Q: At the heart of this site is an exposed tyrosine on the target, Regulation of enolase protein 1 (Concanavalin A-like superfamily) from the Terrabacteria group, possibly one domain of it. The binder is a nanobody, numbered sequentially along its chain.

Target: MTPQAPPPPAIAGLPPLAWQHTPVAADHHAGRQALSLTAGAGTDWFVDPVGEYRTHNAPALLFDCPDGEFALSARVTVDFAAAFDAGVLCLRIDEEHWAKLCFEYSPQRRPMVVTVVTNGTSDDANAVTVEASSVHLRVLRKGSAYAFHYSLDGSTWQFARLFRLTGAADAPTRVGFLAQSPTGGRCTATFEQISLVDVVPDDLRGGR

Starting nanobody: EVQLVESGGGLVQAGGSLRLSCVASGITSRLIHMAWYRQPPGNERDWVATILFDVTTSADSVKGRFTVSRDNAKNTLYLQMNSLEPEDTATYYCWDPQTDIWGQGTLVTVSS

This is the structural model for those sequences.
Amino acid sequence: MTPQAPPPPAIAGLPPLAWQHTPVAADHHAGRQALSLTAGAGTDWFVDPVGEYRTHNAPALLFDCPDGEFALSARVTVDFAAAFDAGVLCLRIDEEHWAKLCFEYSPQRRPMVVTVVTNGTSDDANAVTVEASSVHLRVLRKGSAYAFHYSLDGSTWQFARLFRLTGAADAPTRVGFLAQSPTGGRCTATFEQISLVDVVPDDLRGGR
Amino acid sequence: EVQLVESGGGLVQAGGSLRLSCVASGITSRLIHMAWYRQPPGNERDWVATILFDVTTSADSVKGRFTVSRDNAKNTLYLQMNSLEPEDTATYYCWDPQTDIWGQGTLVTVSS
């Protein structure tokens, strides 16, 4: 008999959450506004642009995007052990239309901010190496566009990516949290200082 | 239909070596993302090693002793096990994370 996944937690300030693939473990610390997700081995979201490989089994905890503009942010800490271990803020329409803003371990064993935008196939980009044990990540929507930002200090935001997702216009888009361990045995990502607001900067490319 | 068949298990003395094979059949896909697990007697399955494209990773308990590789021409995944210890006694499984398909397993017994 397979163990049941934990019920999705309720997190203050967020709409109802649901699992998209269940983690091997999840903990929610309401007093700290903190969420931990543990991904098992072989977990990832990726559609290889070279053409032979795709996967969509990484556990994610998602909510329906609010109407209008929003910004979701968190301070992300990852128990890095293996290449591509990551804690992620993500957007999802379906298996071919999604995006990841990752705090990720490189094959050179360097923590990095990495972005992936998938509109049919995955388009990966490295943003910055992170010399600290955590990084602040932010996903924003304004109009039909999404943006990814990062911050090393939690108050000064840097621009990483501006994009749209090309899924059906009426298909719901979800946003939330993901952990992955594509080559390792497991990876725990912790999301703290979770914030969802409806005020975004006028210029998504400017950061702030 | 995808099938994974492990072989190469058996009885080996501590300090010895063994190479396990996992032959994939039923599809023409490459062995891009594959893993080895083991189940010691009376215990749960434990992750052993993974290969994804050209990146390989092993559990700390086997690091430096076990090496995963593949031969796409033979559609075969390998686990080379060196310096075997009695604690490595287990049924070894190959696993395809994409399809969640497991092999039937091959038993490795390491005698002291």

That tyrosine is the target's Tyr53. What meets it?

A: Much of the nanobody does. Ile32 and His33 in CDR1, Leu52 and Phe53 in CDR2 and Gln98 in CDR3 all lie against it. Around this center, the binder's Arg30 forms a salt bridge with the target's Glu52, Val55 touches Phe84, Thr57 hydrogen-bonds to Thr183, and Trp47, from the framework, covers Ala41, Gly184 and Gly185. Structures and rankings alike are computed here: the binding effects are plausible, but they are predictions, not measurements.

Q: Start in CDR1, with isoleucine 32 to valine. What does trimming that side chain do?

A: The design ranks level with the template, which stays as it was. Ile32 rests on the target's Tyr53, and Val32 does the same. Both are greasy and similar in size, which probably explains the small effect.

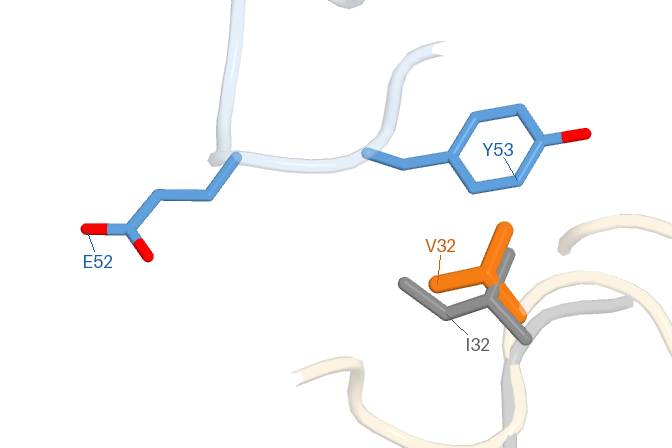
Isoleucine 32 to valine beside the target's Glu52 and Tyr53, with the old side chain gray, the new one orange and the target's residues blue. Throughout, dashed lines are the polar contacts of just the one model drawn; the discussion ignores those that don't recur across predictions.

Q: Now CDR2, near the target's Phe84: valine 55 to isoleucine?

A: This mutation is predicted to stabilize the complex, and the design becomes the template. Val55 touches only Phe84, while Ile55 reaches Pro107 as well. The extra carbon probably helps by covering more of a greasy patch.

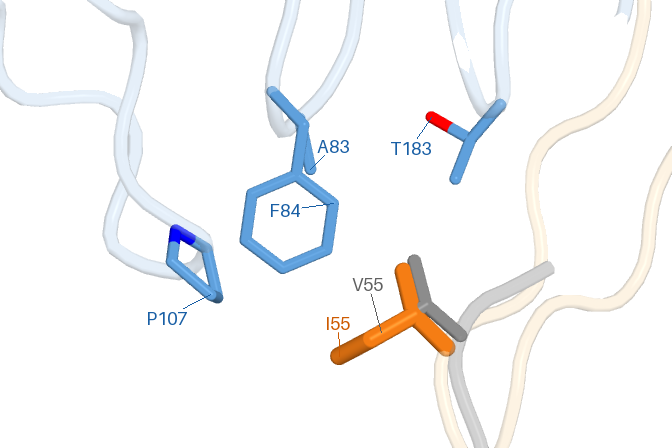
Valine 55 to isoleucine, with the target's Ala83, Phe84, Pro107 and Thr183.

Q: On that template, take histidine 33 to arginine together with isoleucine 55 back to valine. His33 sits in CDR1, facing the target's Gly42, Tyr53 and Pro182. What follows?

A: The pair is predicted to destabilize the complex strongly, so the template stands. His33 had hydrogen bonds to the Tyr53 side chain and to the backbone of Pro182. The model cannot place the mutated design reliably, so there are no new contacts to read. Arginine's length and charge may suit this spot poorly, but the valine could share the blame.

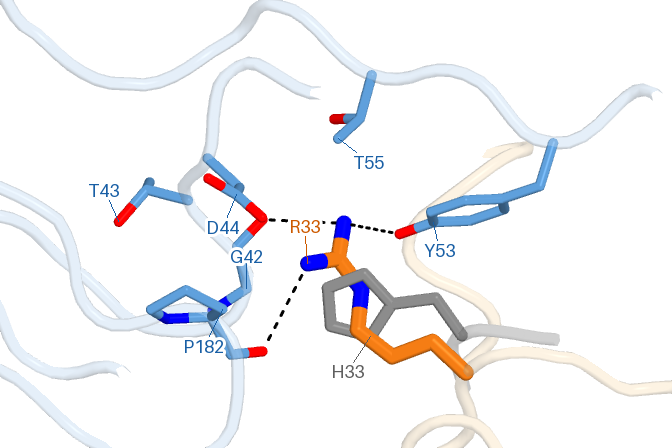
Histidine 33 to arginine, near the target's Gly42, Thr43, Asp44, Tyr53, Thr55 and Pro182.

Q: What about three mutations at once: threonine 28 to lysine in CDR1, with leucine 52 to tryptophan and phenylalanine 53 to leucine in CDR2?

A: The design ranks far lower, and the template is kept. Thr28 had only a marginal contact with the target's Glu52. Leu52 was nestled among Tyr53, Phe84 and Thr183, and Phe53 covered Phe46, Asp48 and Tyr53. No trustworthy placement comes out for the new side chains, so the loss can't be assigned to any one of them. A tryptophan may simply be too large for leucine's place.

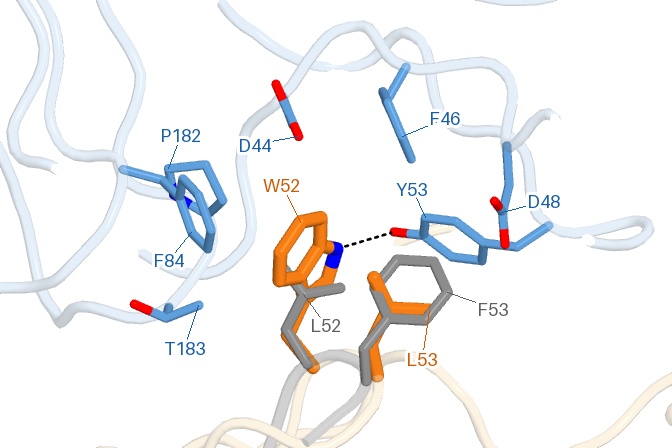
Leucine 52 to tryptophan and phenylalanine 53 to leucine, with the target's Asp44, Phe46, Asp48, Tyr53, Phe84, Pro182 and Thr183.

Q: Threonine 50, also in CDR2, touches the target's Thr183. What if it alone becomes aspartate?

A: That single mutation is predicted to destabilize the complex strongly, and the template remains. Asp50 still touches Thr183, though a hydrogen bond from the backbone of the binder's Pro97 to the target's Asn57 disappears. The likeliest problem is the new negative charge, which has no positive partner among the listed contacts.

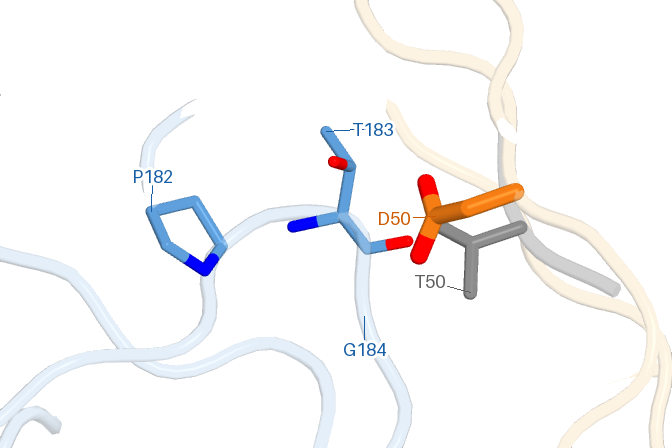
Threonine 50 to aspartate, beside the target's Pro182, Thr183 and Gly184.

Q: Try another CDR2 trio: leucine 52 to phenylalanine, phenylalanine 53 to glutamate and threonine 57 to alanine?

A: This design ranks far below the template, which is retained. Leucine's greasy contacts and Phe53's cover over Tyr53 are both put at risk, and alanine cannot make the side-chain hydrogen bond that Thr57 gave the target's Thr183. With no reliable pose to inspect, the three effects stay tangled.

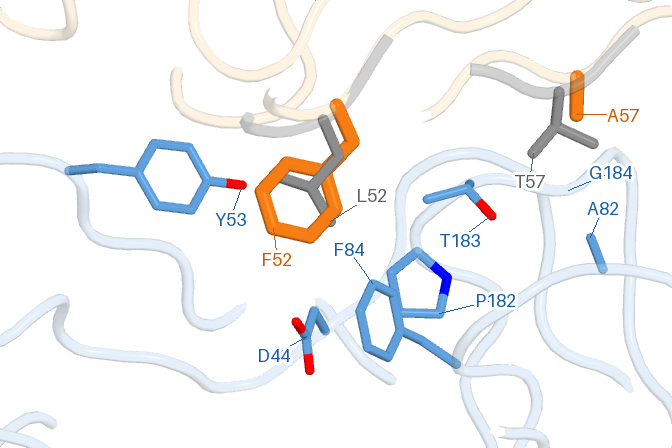
Leucine 52 to phenylalanine and threonine 57 to alanine, near the target's Asp44, Tyr53, Ala82, Phe84, Pro182, Thr183 and Gly184.

Q: Two of those positions can change differently: phenylalanine 53 to tyrosine, with threonine 57 to glutamate. What is the result?

A: The pair is predicted to stabilize the complex, and it becomes the template. The binder's new Tyr53 keeps its ring on the target's Tyr53 and hydrogen-bonds to Asp48, though contact with Phe46 is lost. Glu57 gives up the hydrogen bond to Thr183 but touches Ala82 and Thr183 and forms a salt bridge with Arg109. The added polar and charged pairings probably help, but the two contributions are not separated.

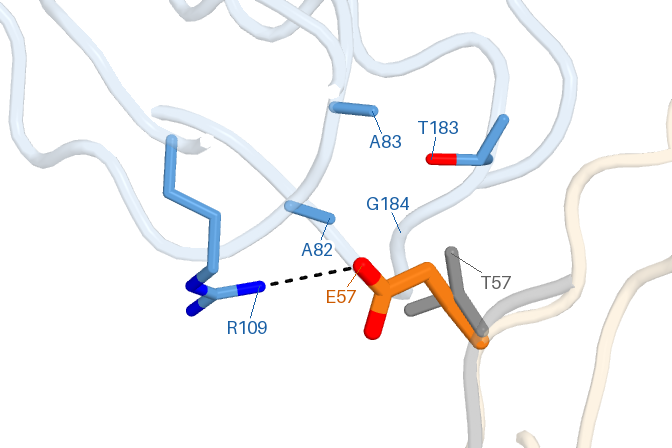
Threonine 57 to glutamate, with the target's Ala82, Ala83, Arg109, Thr183 and Gly184.

Q: In CDR3, Gln98 hydrogen-bonds to the backbone of the target's Arg54. What does glutamine 98 to glycine cost?

A: Nothing clear: the design ranks about even with the template, which is unchanged. Gly98 loses the hydrogen bond and only grazes Arg54 and Thr55. Elsewhere, Ile55 picks up Ala83 and Trp95 picks up Gly42, which may offset the loss.

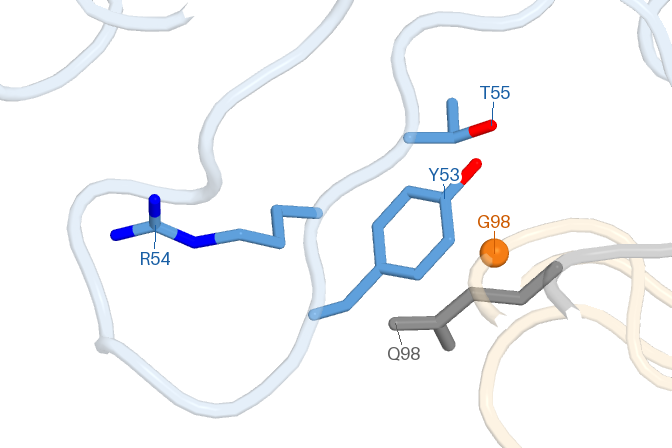
Glutamine 98 to glycine, beside the target's Tyr53, Arg54 and Thr55.

Q: And glutamine 98 to glycine combined with threonine 28 to serine in CDR1?

A: There is again no real predicted change, so the template holds. Ser28, like Thr28, makes only a glancing contact with the target's Glu52. The two are small and polar, so a near-neutral swap is unsurprising.

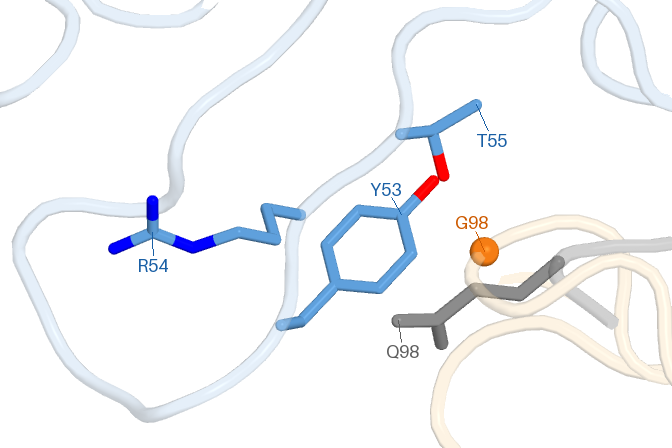
Glutamine 98 to glycine, shown with the target's Tyr53, Arg54 and Thr55.

Q: Return to CDR2 for leucine 52 to tyrosine with glutamate 57 to tryptophan. Do larger aromatic rings help?

A: No, the pair is predicted to destabilize the complex strongly, and the template stays. Yet the contacts look rich. Tyr52 keeps leucine's neighbors and adds a hydrogen bond to the target's Asp44, while Trp57 spreads over Ala81, Ala82, Ala83, Arg109 and Thr183. What visibly goes is Glu57's salt bridge with Arg109. That may matter, but the contacts don't account for so large a drop.

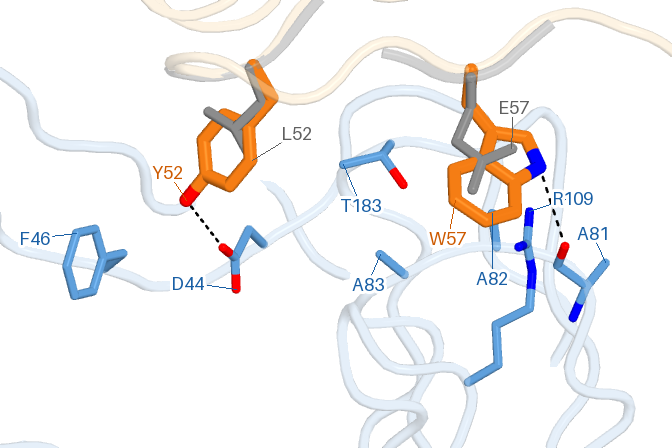
Leucine 52 to tyrosine and glutamate 57 to tryptophan, with the target's Asp44, Phe46, Ala81, Ala82, Ala83, Arg109 and Thr183.

Q: Ser29 in CDR1 has no steady contact with the target. What if serine 29 becomes tyrosine, alongside glutamine 98 to glycine?

A: The design ranks about equal to the template, which is not replaced. Tyr29 now lies against the target's Glu52, Tyr53 and Arg54, while Gly98 again loses its hydrogen bond. The added surface brings no clear predicted gain, and the contacts don't say why.

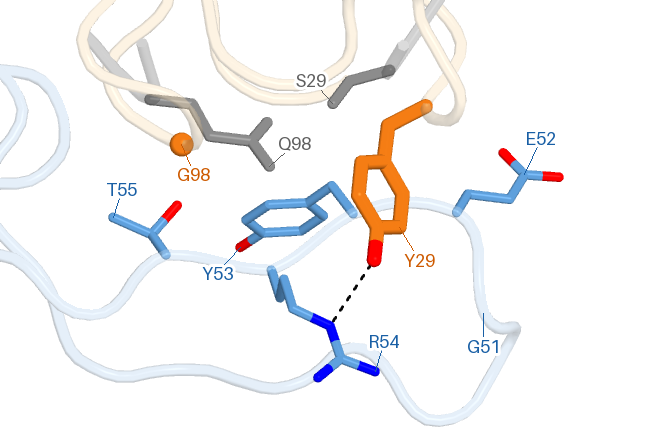
Serine 29 to tyrosine and glutamine 98 to glycine, near the target's Gly51, Glu52, Tyr53, Arg54 and Thr55.

Q: Consider histidine 33 to glutamine, with isoleucine 55 to valine. Can glutamine do histidine's job?

A: The pair ranks lower, so the template is kept. Gln33 preserves both hydrogen bonds, to the target's Tyr53 and to the backbone of Pro182, but no longer rests against Pro182. Val55 loses Pro107. The shared cause is probably reduced greasy contact, though the two shares can't be told apart.

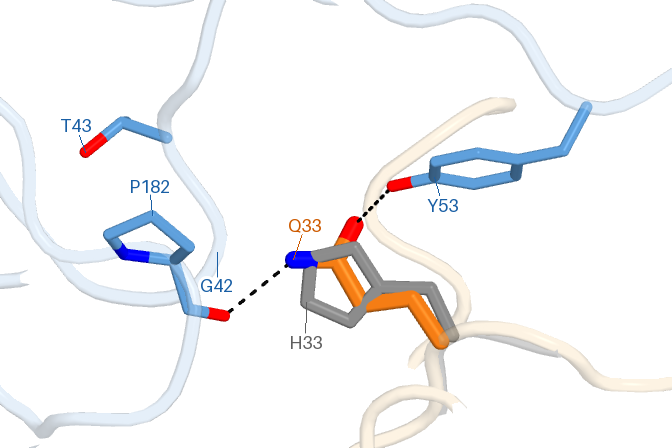
Histidine 33 to glutamine, with the target's Gly42, Thr43, Tyr53 and Pro182.

Q: What of histidine 33 to tyrosine, proline 97 to asparagine and glutamine 98 to glycine together?

A: This trio is predicted to stabilize the complex and supplies the new template. Tyr33 keeps its place on the target's Tyr53 and Pro182, and its hydrogen bond to the Pro182 backbone, while giving up the one to Tyr53. Pro97 only touched Gly42; Asn97 hydrogen-bonds to the Gly42 backbone and to Thr55. Because glycine 98 looked neutral alone, the gain more likely involves positions 33 and 97, separately or together.

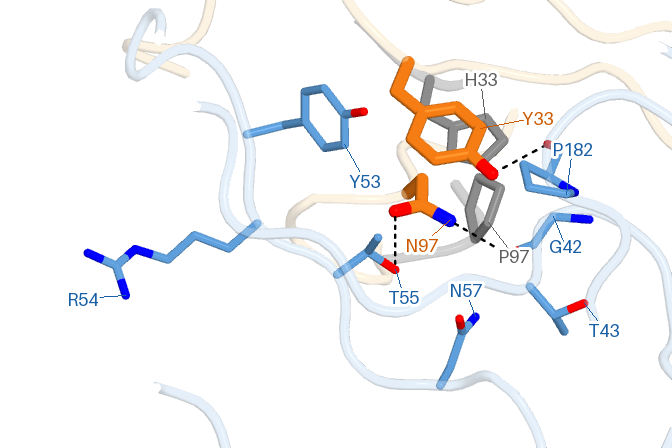
Histidine 33 to tyrosine and proline 97 to asparagine, beside the target's Gly42, Thr43, Tyr53, Arg54, Thr55, Asn57 and Pro182.

Q: Now tyrosine 33 to histidine, with asparagine 97 to isoleucine?

A: The design ranks lower, and the template stands. His33 regains its hydrogen bond to the target's Tyr53, but Ile97 merely touches Gly42, without asparagine's two hydrogen bonds. Losing that polar pairing may be the main cost, though the mutations were not tested apart.

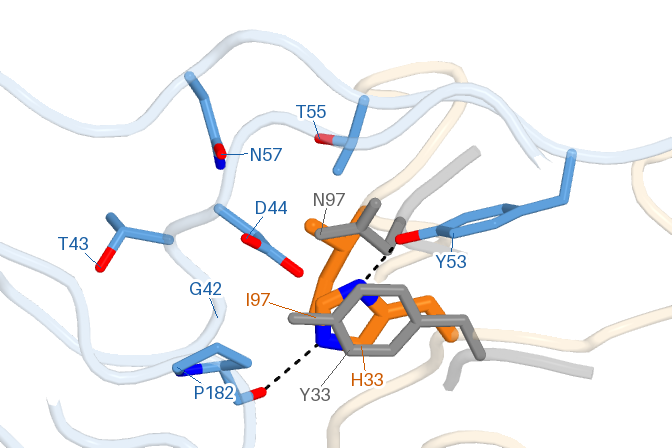
Tyrosine 33 to histidine and asparagine 97 to isoleucine, with the target's Gly42, Thr43, Asp44, Tyr53, Thr55, Asn57 and Pro182.

Q: And tyrosine 33 to leucine, tyrosine 53 to valine and asparagine 97 to aspartate?

A: Together they are predicted to destabilize the complex strongly, leaving the template in place. Leucine and valine cannot make the side-chain hydrogen bonds that the binder's two tyrosines gave Pro182's backbone and Asp48. The new pose is too uncertain to show what replaces them, or which mutation hurts most.

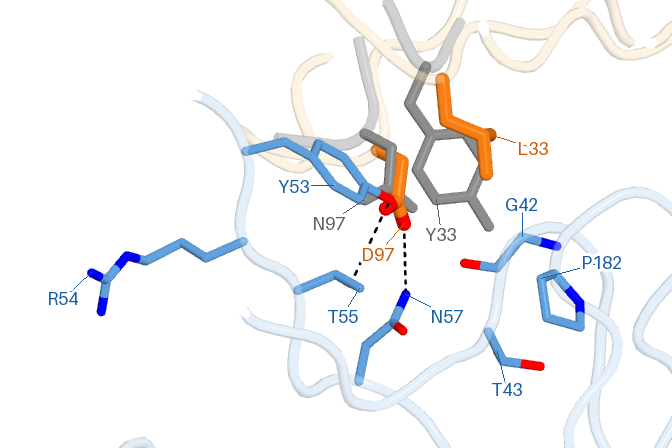
Tyrosine 33 to leucine and asparagine 97 to aspartate, near the target's Gly42, Thr43, Tyr53, Arg54, Thr55, Asn57 and Pro182.

Q: Would tryptophan serve at both tyrosine 33 and leucine 52?

A: The double mutation ranks far lower, and the template is unchanged. Trp33 gains contacts with the target's Gly42, Asp44 and Thr55, but Trp52 loses Tyr53, and the binder's own Tyr53 loses its contacts with Asp48 and Glu52. The added bulk probably disturbs neighboring contacts.

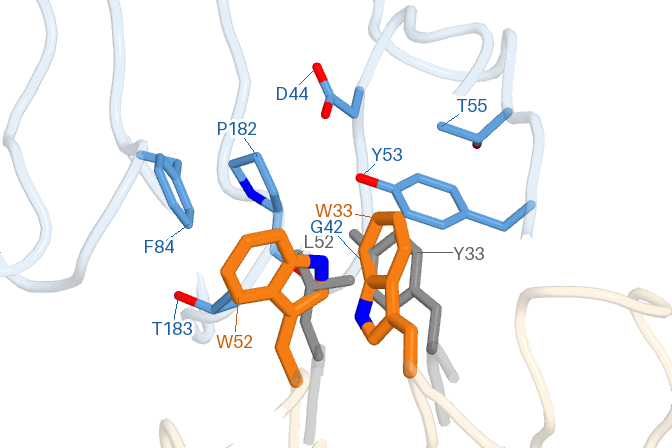
Tyrosine 33 to tryptophan and leucine 52 to tryptophan, with the target's Gly42, Asp44, Tyr53, Thr55, Phe84, Pro182 and Thr183.

Q: Finally, threonine 50 to isoleucine, leucine 52 to phenylalanine and glutamate 57 to phenylalanine, all in CDR2?

A: This trio is predicted to destabilize the complex strongly, so the template survives. There, Thr50, Leu52 and Glu57 all touch the target's Thr183, and Glu57 also touches Ala82, although its earlier salt bridge with Arg109 is no longer listed. Without a dependable new pose, the contacts can't say which replacement does the damage.

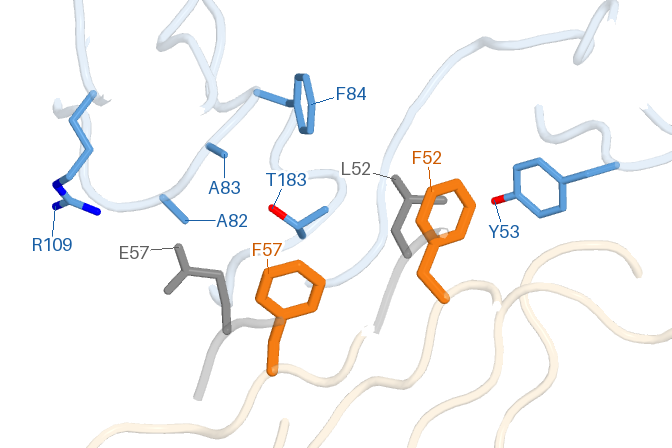
Leucine 52 to phenylalanine and glutamate 57 to phenylalanine, beside the target's Tyr53, Ala82, Ala83, Phe84, Arg109 and Thr183.

Q: Which design is best overall?

A: It is the one carrying Tyr33, Tyr53, Ile55, Glu57, Asn97 and Gly98, which ranks far above the starting nanobody.

Best design: EVQLVESGGGLVQAGGSLRLSCVASGITSRLIYMAWYRQPPGNERDWVATILYDITESADSVKGRFTVSRDNAKNTLYLQMNSLEPEDTATYYCWDNGTDIWGQGTLVTVSS

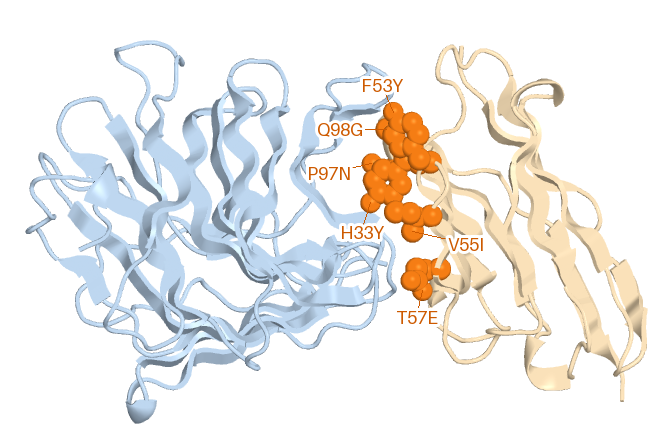
The whole final complex, target pale blue and binder pale orange, with the side chains that differ from the start as orange spheres.

Q: So what does this target want from a binder?

A: The predictions favor aromatic side chains with a polar tip around the target's Tyr53: tyrosine at 33, reaching the Pro182 backbone, and at 53, reaching Asp48. They favor a branched greasy side chain at 55, where isoleucine outranks valine on its own, and asparagine at 97 for Gly42 and Thr55. Glutamate at 57 came in with Tyr53, so its share is unsettled.

Leucine is the safest choice at 52: every aromatic replacement ranks far lower, though always in company. Threonine suits 50, where aspartate alone is costly, so avoid an unpaired negative charge facing Thr183. Arg30, paired with Glu52, and Trp47 stay constant throughout, so their importance is untested. Positions 28, 29, 32 and 98 look tolerant of the milder changes tried. Above all, more contacts do not guarantee a better predicted complex: large rings at 52 and 57 touched plenty and still ranked far lower.